A nanobody against a Mobiluncus heavy metal-associated domain protein

The site on this heavy metal-associated domain protein from Mobiluncus mixed aspartates and glutamates with small hydrophobic patches. A binder had to cover those patches without stripping water from carboxylates that it could not partner. Every structure here was computed, and every statement about binding came from a prediction rather than a measurement.

Target: MARVTLKLWGLTCDKCVQHVTEDLSELEGVDSVEITRGEDKSGTAVVTGAAIPADEVLIETVKGAGDYTVEAIERQ

Starting nanobody: QWQLVESGGGLVQAGGSLRLSCTASGFTLSENDNAWYRQTAGNEREWVAFIDDEGRIYYAKSVKGRFTISRDNAKNTVYLQMNSLKPEDTAVYYCATSEETPTFPLLAHWGQGTPVTVSS

Predicted structure:
């Protein structure tokens, strides 16, 4: 299982977290997504899966869920 | 001398279809990630569809089920089949490709764009 951590911005409420989680989880190759809100509008998404999509797909999926952005990506 | 050339744009009525093409010369599309983006005046480019070097395909939520990306490796061409077009799909469509698969990707190469207008 591969793991990717996304540093997110624009998370203003729990519904925002739910929308991003749902959209990332629908991607082929993704098994689970856990998002933890940080301070202000920040958050961290941990994406786990057998074949996690390219960084650009992850970034654009987050942007497509609403007014959210990916500030950093770390693959493990 | 490598290039990306988009074609196939034009004027179409809502509910209609168009097929966009993006042909590469000077490099091989299938060894790279390929994407379609679109842009309306005064806005940032919006992602539409993505096909990676392994052939995995992803779509933006707004076009999923209506648009199909595909690649013909023999012709070194990536396509975007656009069905059930809406006025909201009106934009200049760009194809783009990466030079490599980086941890923090930049689509490094872009075509000139092909305009699509969907009238109601």

Numbering runs sequentially along each chain, and residues are the nanobody's unless marked as the target's. Initially, framework Tyr37 hydrogen-bonded to target Glu56 and Glu60, Trp47 lay against the latter, and Lys61 formed a salt bridge with target Asp23. CDR2 covered the area around target Val57, while CDR3 reached target Ile73. Each variant was built on the incumbent, the best design so far, and compared with it.

1. The swaps were Asp33 to Asn in CDR1 and Ser98 to Tyr, Thr103 to Gly and Leu107 to Ile in CDR3. Asp33 had grazed target Ala54, Thr103 had grazed target Asp55, and Leu107 had rested on target Glu56; Ser98 had no steady partner. The predicted verdict was improved binding, making this the incumbent. Asn33 hydrogen-bonded to target Glu56 and Tyr98 lay against it, while positions 103 and 107 disengaged and Phe104 and Leu106 gained contacts. Removing a negative charge near that glutamate plausibly helped, though no swap was isolated.

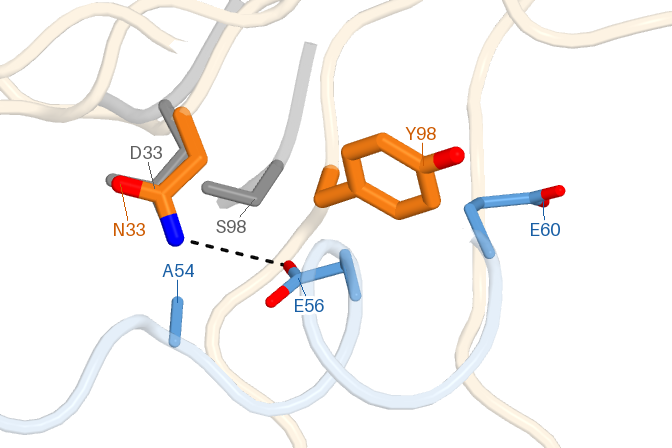
Asp33 to Asn and Ser98 to Tyr, with old side chains gray, new ones orange, and target Ala54, Glu56 and Glu60 blue. Here and below, any dashes link polar atoms that lie close in one sampled model; the text counts only contacts that most of the models share.

2. This variant combined Asn33 to Asp, Tyr98 to Phe and Phe104 to His. The first two positions had engaged target Glu56, and Phe104 had covered target Ile59 and strand residues Val70 through Ile73. The swaps seemed to diminish predicted affinity greatly. No reliable pose emerged, possibly reflecting renewed charge repulsion and a more polar ring at 104.

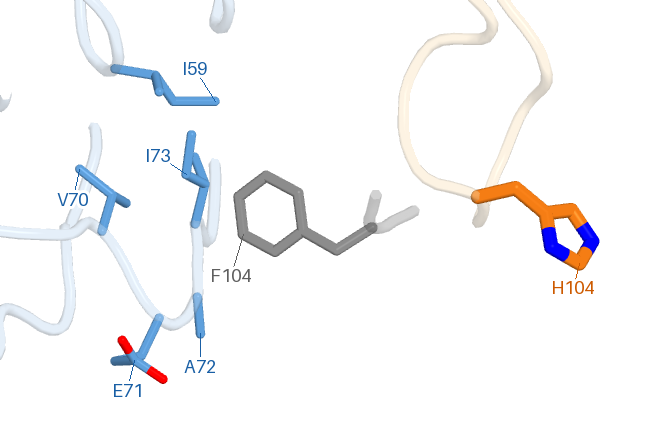
Phe104 to His, overlaid on the incumbent's pose, with target Ile59 and Val70 through Ile73.

3. Asn33 to Gly and Phe104 to His accompanied Leu106 to Tyr, whose leucine had touched target Asp55, Glu56 and Ile59. Together they made modelled binding much weaker. The complex could not be placed confidently; glycine's inability to keep the side-chain hydrogen bond may have contributed.

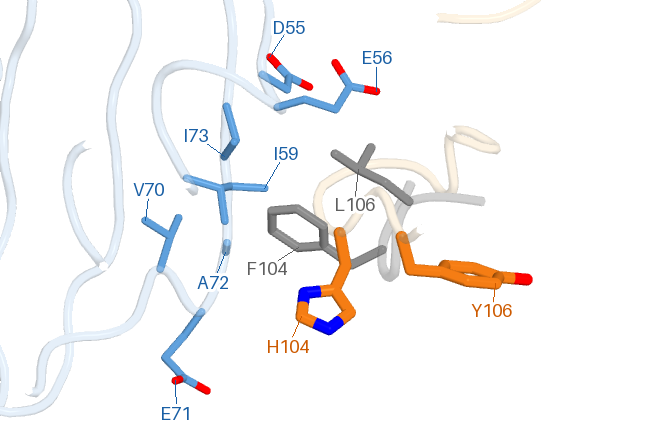
Phe104 to His and Leu106 to Tyr, near target Asp55, Glu56, Ile59 and Ile73.

4. Arg56 to Tyr in CDR2 came with Tyr98 to Val. Arg56 had hydrogen-bonded to the backbone of target Ala51, and Tyr98 had leaned on target Glu56. The computed verdict was sharply reduced binding. The pose was uncertain, but losing a positive charge against an acidic surface could have hurt.

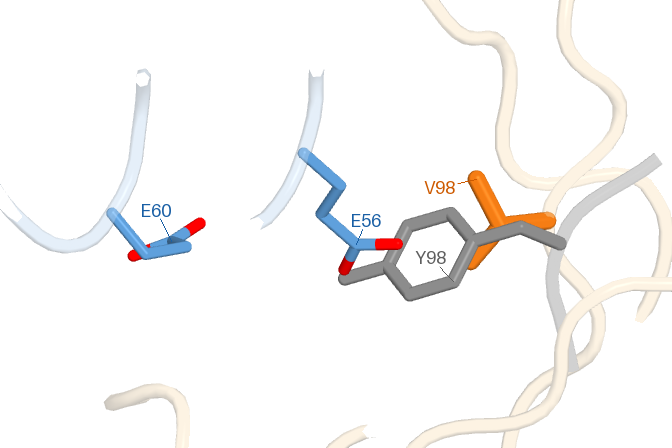
Tyr98 to Val, with target Glu56 and Glu60.

5. The lone swap Phe50 to Asp replaced a CDR2 ring that had covered target Ala54, Glu56 and Val57. It seemed to diminish predicted affinity severely, leaving no dependable pose. Aspartate probably both removed hydrophobic cover and repelled the glutamate.

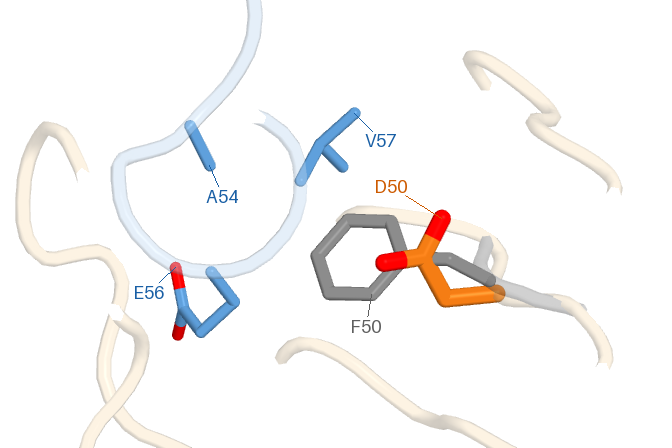
Phe50 to Asp, overlaid on the incumbent's pose, with target Ala54, Glu56 and Val57.

6. Asn33 to Gly and Phe104 to His recurred alongside Asp52 to Tyr and Asp53 to Ser, at CDR2 positions without steady contacts. The set made expected binding far weaker. No pose was trustworthy, and the CDR2 swaps apparently did not offset any cost at 33 and 104.

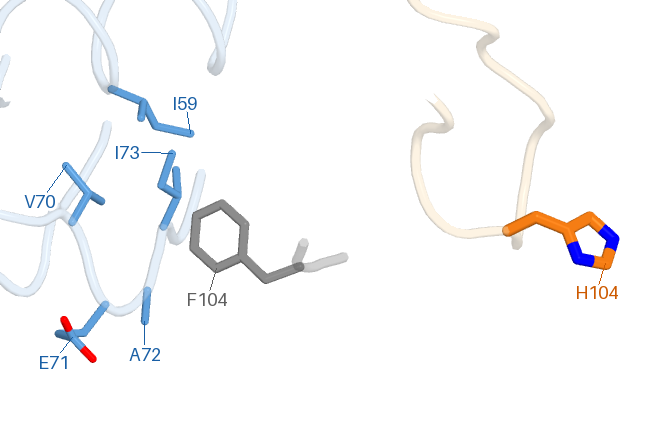
Phe104 to His, superimposed on the incumbent's pose beside target Ile59 and Val70 through Ile73.

7. Asn33 to Thr, Tyr98 to His, Phe104 to Trp and Leu106 to Val altered the partners of target Glu56, Ile59 and the strand. The predicted verdict was greatly reduced binding. Changed side-chain shapes may have spoiled the fit, but no reliable structure showed how.

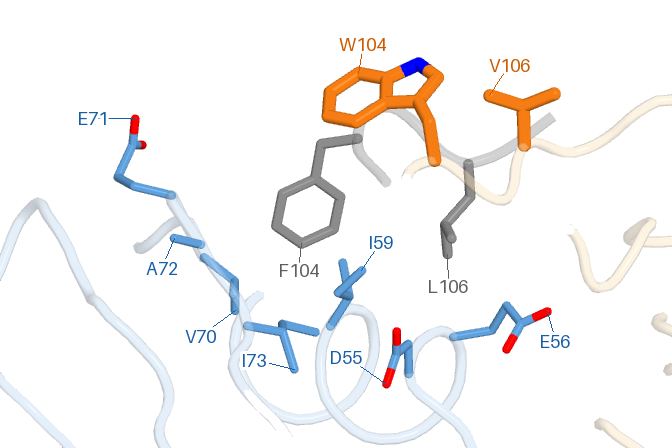
Phe104 to Trp and Leu106 to Val, overlaid on the incumbent's pose, with target Glu56, Ile59 and Ile73.

8. Arg56 to Asp, Tyr98 to Arg and Leu106 to Arg replaced residues that had touched target Ala51, Asp55, Glu56 and Ile59. They seemed to diminish computed affinity sharply. The pose was unresolved; added net positive charge was evidently insufficient by itself.

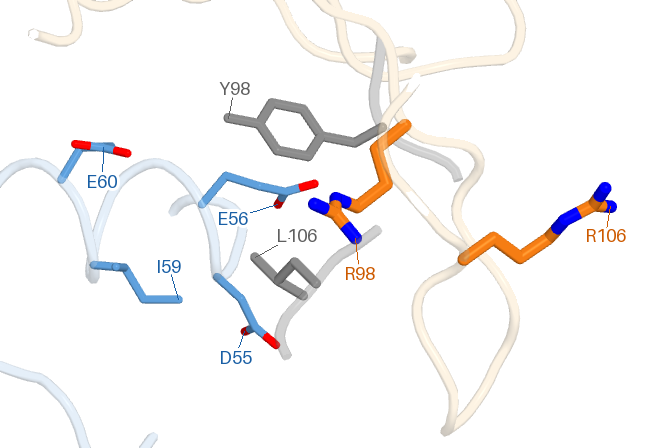
Leu106 to Arg and Tyr98 to Arg, overlaid on the incumbent's pose, with target Asp55, Glu56, Ile59 and Glu60.

9. The swaps were Asn33 to Ser, Phe50 to Gln, Tyr58 to Val and Tyr98 to Arg. Tyr58 in CDR2 had covered target Pro53 and Val57, and the others had all met target Glu56. They made predicted binding much weaker, with no credible pose, perhaps because so much aromatic surface disappeared.

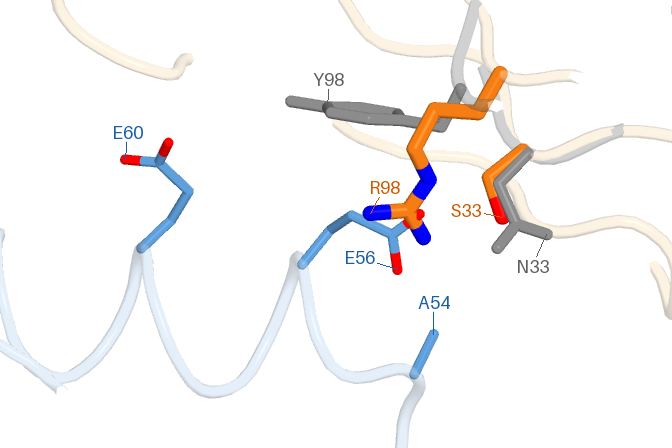
Tyr98 to Arg and Asn33 to Ser, overlaid on the incumbent's pose, with target Ala54, Glu56 and Glu60.

10. Asp52 to Leu changed only a CDR2 residue lacking a steady partner. The computed verdict was improved binding, and the swap was kept. Leu52 just brushed target Ala54 and Val57, but Tyr58 gained a hydrogen bond to the backbone of target Glu28, Arg56 settled against target Ala51, and Phe50 exchanged target Ala54 for Glu60. Shedding a negative charge probably let CDR2 seat better.

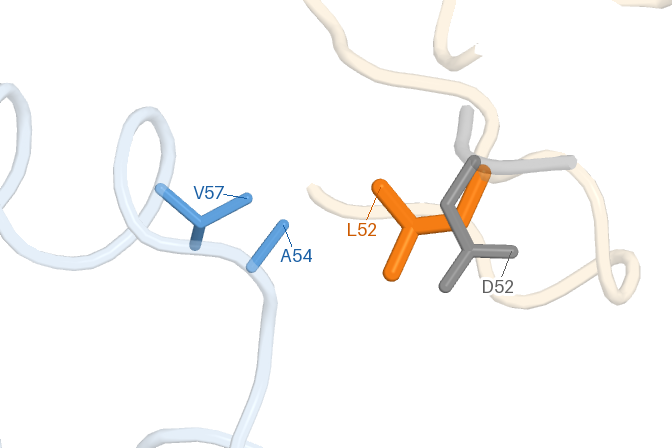
Asp52 to Leu, with target Ala54 and Val57.

11. Tyr58 to Met joined Gly103 to Asn and Leu106 to Arg. Tyr58 had contacted target Leu27, Glu28, Pro53 and Val57, while the other two had lain by target Asp55. The trio seemed to diminish modelled affinity greatly. The pose shifted, Met58 retained only target Pro53 and Val57, and Asn103 held no contact. Arg106 formed a salt bridge with target Glu56, which apparently could not repay the lost packing and hydrogen bond.

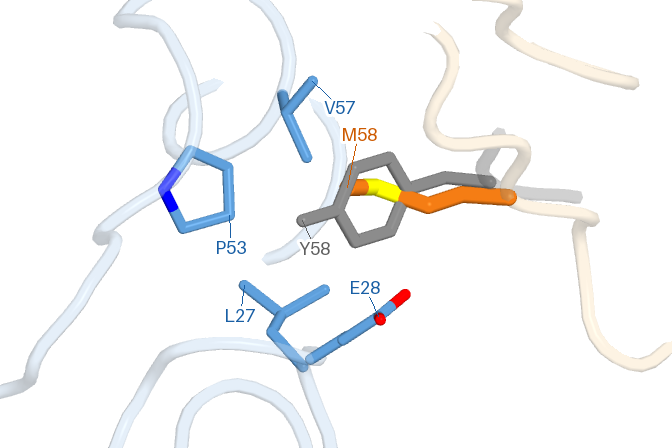
Tyr58 to Met, with target Leu27, Glu28, Pro53 and Val57.

12. Asn33 to Asp, Phe50 to Trp and Arg56 to Thr changed the contacts with target Glu56, Val57 and Glu60 and the backbones of target Glu28 and Ala51. They made predicted binding far weaker. Without a reliable pose, both added negative charge and crowding at 50 remained possible causes.

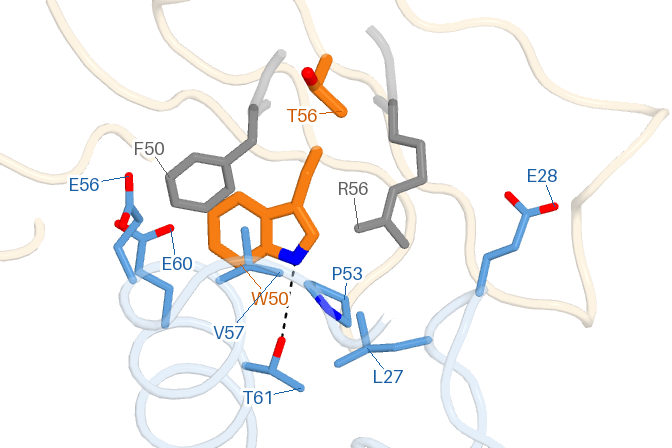
Phe50 to Trp and Arg56 to Thr, near target Glu28, Pro53, Val57 and Glu60.

13. Arg56 to Phe and Tyr98 to Asn replaced the partners of target Glu28 and Ala51 and of target Glu56, respectively. The modelled verdict was greatly reduced binding. No pose was convincing; the loss of arginine's hydrogen bonds or tyrosine's ring could have been responsible.

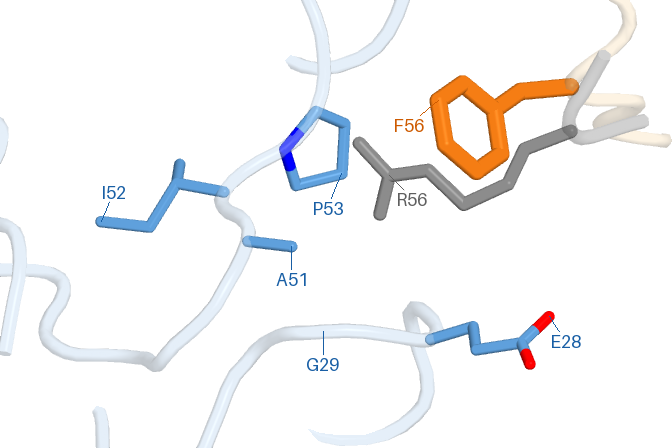
Arg56 to Phe, with target Glu28, Gly29 and Ala51 through Pro53.

14. This variant carried Glu31 to Leu, Asn33 to Ser, Phe104 to Tyr and Leu106 to Tyr. Glu31 in CDR1 had no steady contact; the others had engaged the helix around target Glu56 or the strand. The swaps seemed to diminish expected affinity sharply. The pose was uncertain, though serine may have been too short to reach that glutamate.

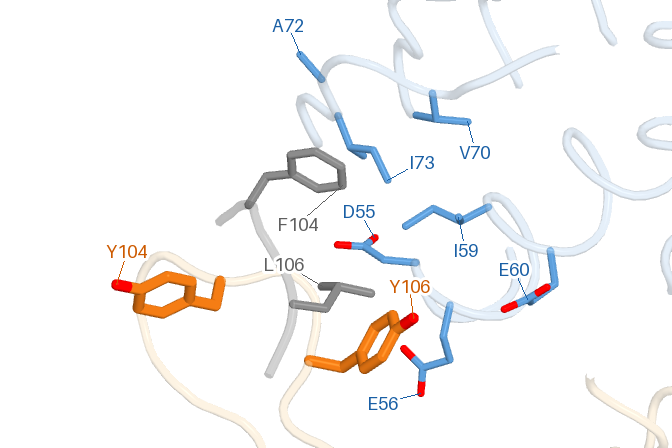
Leu106 to Tyr and Phe104 to Tyr, near target Asp55, Glu56, Ile59 and Val70.

15. Arg56 to Phe was paired with Phe104 to His, where the ring had covered target Ile59 and Glu71 through Ile73. The pair made predicted binding weaker. Phe56 still lay against target Glu28 and Ala51 but lacked the backbone hydrogen bonds, and His104 lost steady contact. Either loss could have mattered.

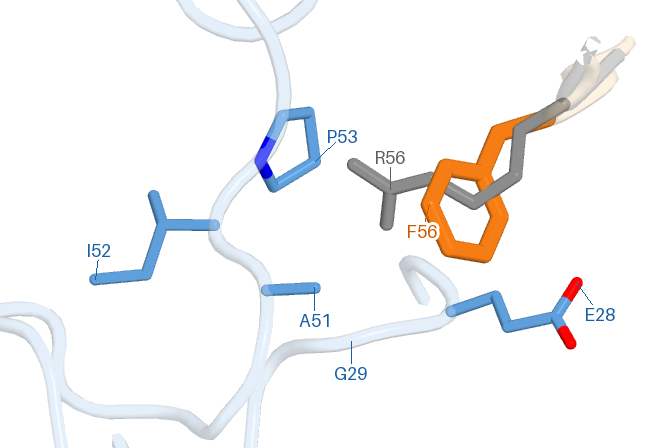
Arg56 to Phe, beside target Glu28, Gly29, Ala51, Ile52 and Pro53.

16. Glu54 to Asp and Ile57 to Thr both fell in CDR2, where Glu54 had no steady partner and Ile57 had skimmed target Glu28. The predicted verdict was improved binding, and both were carried forward. Their own contacts were unchanged and did not explain the gain, although Leu52 now rested on target Pro53.

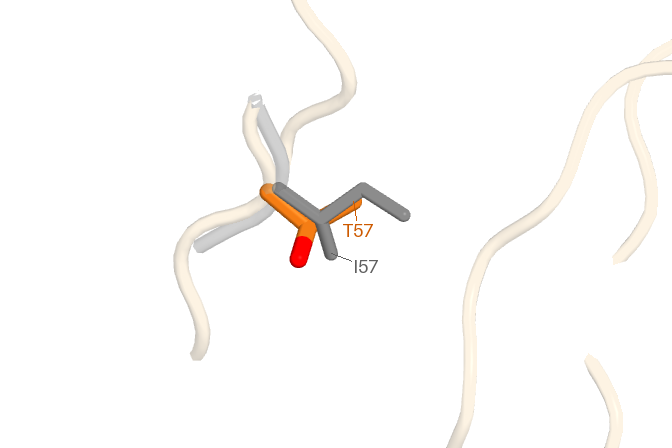
Ile57 to Thr, with no target residue near enough to draw.

17. Glu100 to Lys, Phe104 to Tyr and Leu106 to Tyr all lay in CDR3. Glu100 had been unengaged, Phe104 had touched target Ile59, Ala72 and Ile73, and Leu106 had touched target Asp55, Glu56 and Ile59. The set seemed to enhance predicted affinity and became the incumbent. Tyr104 kept target Ile59 and hydrogen-bonded to the backbone of target Val70, while Tyr106 disengaged and Pro105 took over its position's contacts. Lys100 found no steady partner but may have eased long-range repulsion. Since variant 14 had the same tyrosines, their context probably mattered.

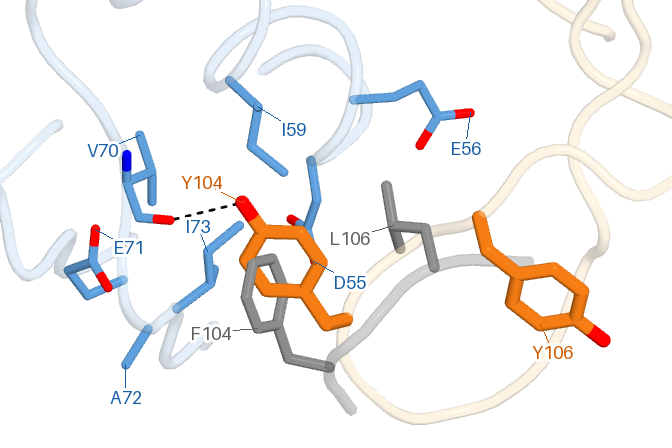
Phe104 to Tyr and Leu106 to Tyr, with target Asp55, Glu56, Ile59 and Val70 through Ile73.

18. The swaps were Asn33 to Asp, Leu52 to Asp, Tyr98 to Leu and Tyr104 to Phe. Asn33 and Tyr98 had engaged target Glu56, Leu52 target Pro53 and Val57, and Tyr104 target Ile59 and Val70. They made computed binding much weaker. No reliable pose remained, plausibly because the restored carboxylates repelled the site.

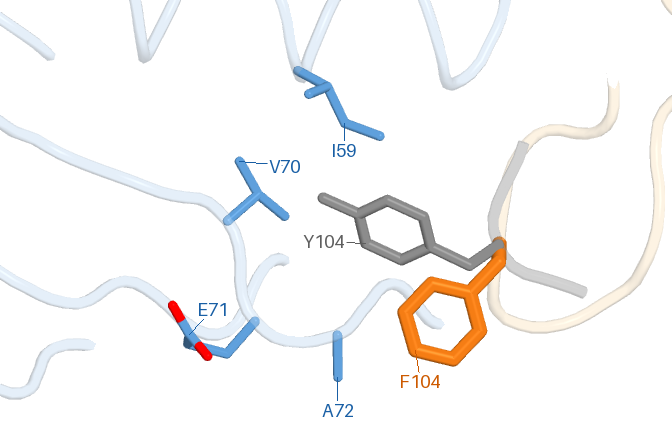
Tyr104 to Phe, with target Ile59, Val70, Glu71 and Ala72.

Variant 17 was the best overall, with a confidently modelled interface and far better predicted binding than the start. It accumulated the swaps of variants 1, 10, 16 and 17.

Final nanobody: QWQLVESGGGLVQAGGSLRLSCTASGFTLSENNNAWYRQTAGNEREWVAFILDDGRTYYAKSVKGRFTISRDNAKNTVYLQMNSLKPEDTAVYYCATYEKTPGYPYIAHWGQGTPVTVSS

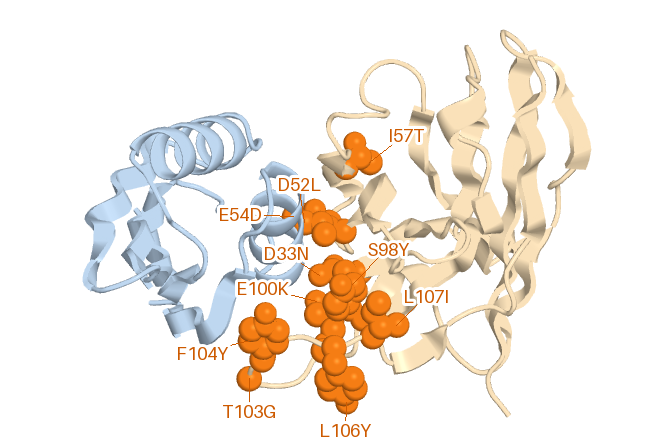
The final complex, with the target pale blue, the nanobody pale orange and side chains changed from the start as orange spheres.

The predictions favored aromatic cover and neutral hydrogen-bond donors on the target's acidic helix: Asn33 and Tyr98 at target Glu56, and Phe50 and the nonpolar Leu52 at target Val57. Around that core, they favored side chains that both packed and bonded to the target's backbone, namely Arg56, Tyr58 and Tyr104, with Pro105 against the helix. Framework Tyr37, Trp47 and Lys61 also carried contacts but were never varied.

The predictions disfavored aspartate at 50 and 52, the only positions swapped alone. Combined swaps argued more tentatively against replacing Asn33, Arg56, Tyr58 or Tyr98, against histidine at 104, and against trading packing for arginine at 98 or 106 merely because the target was acidic.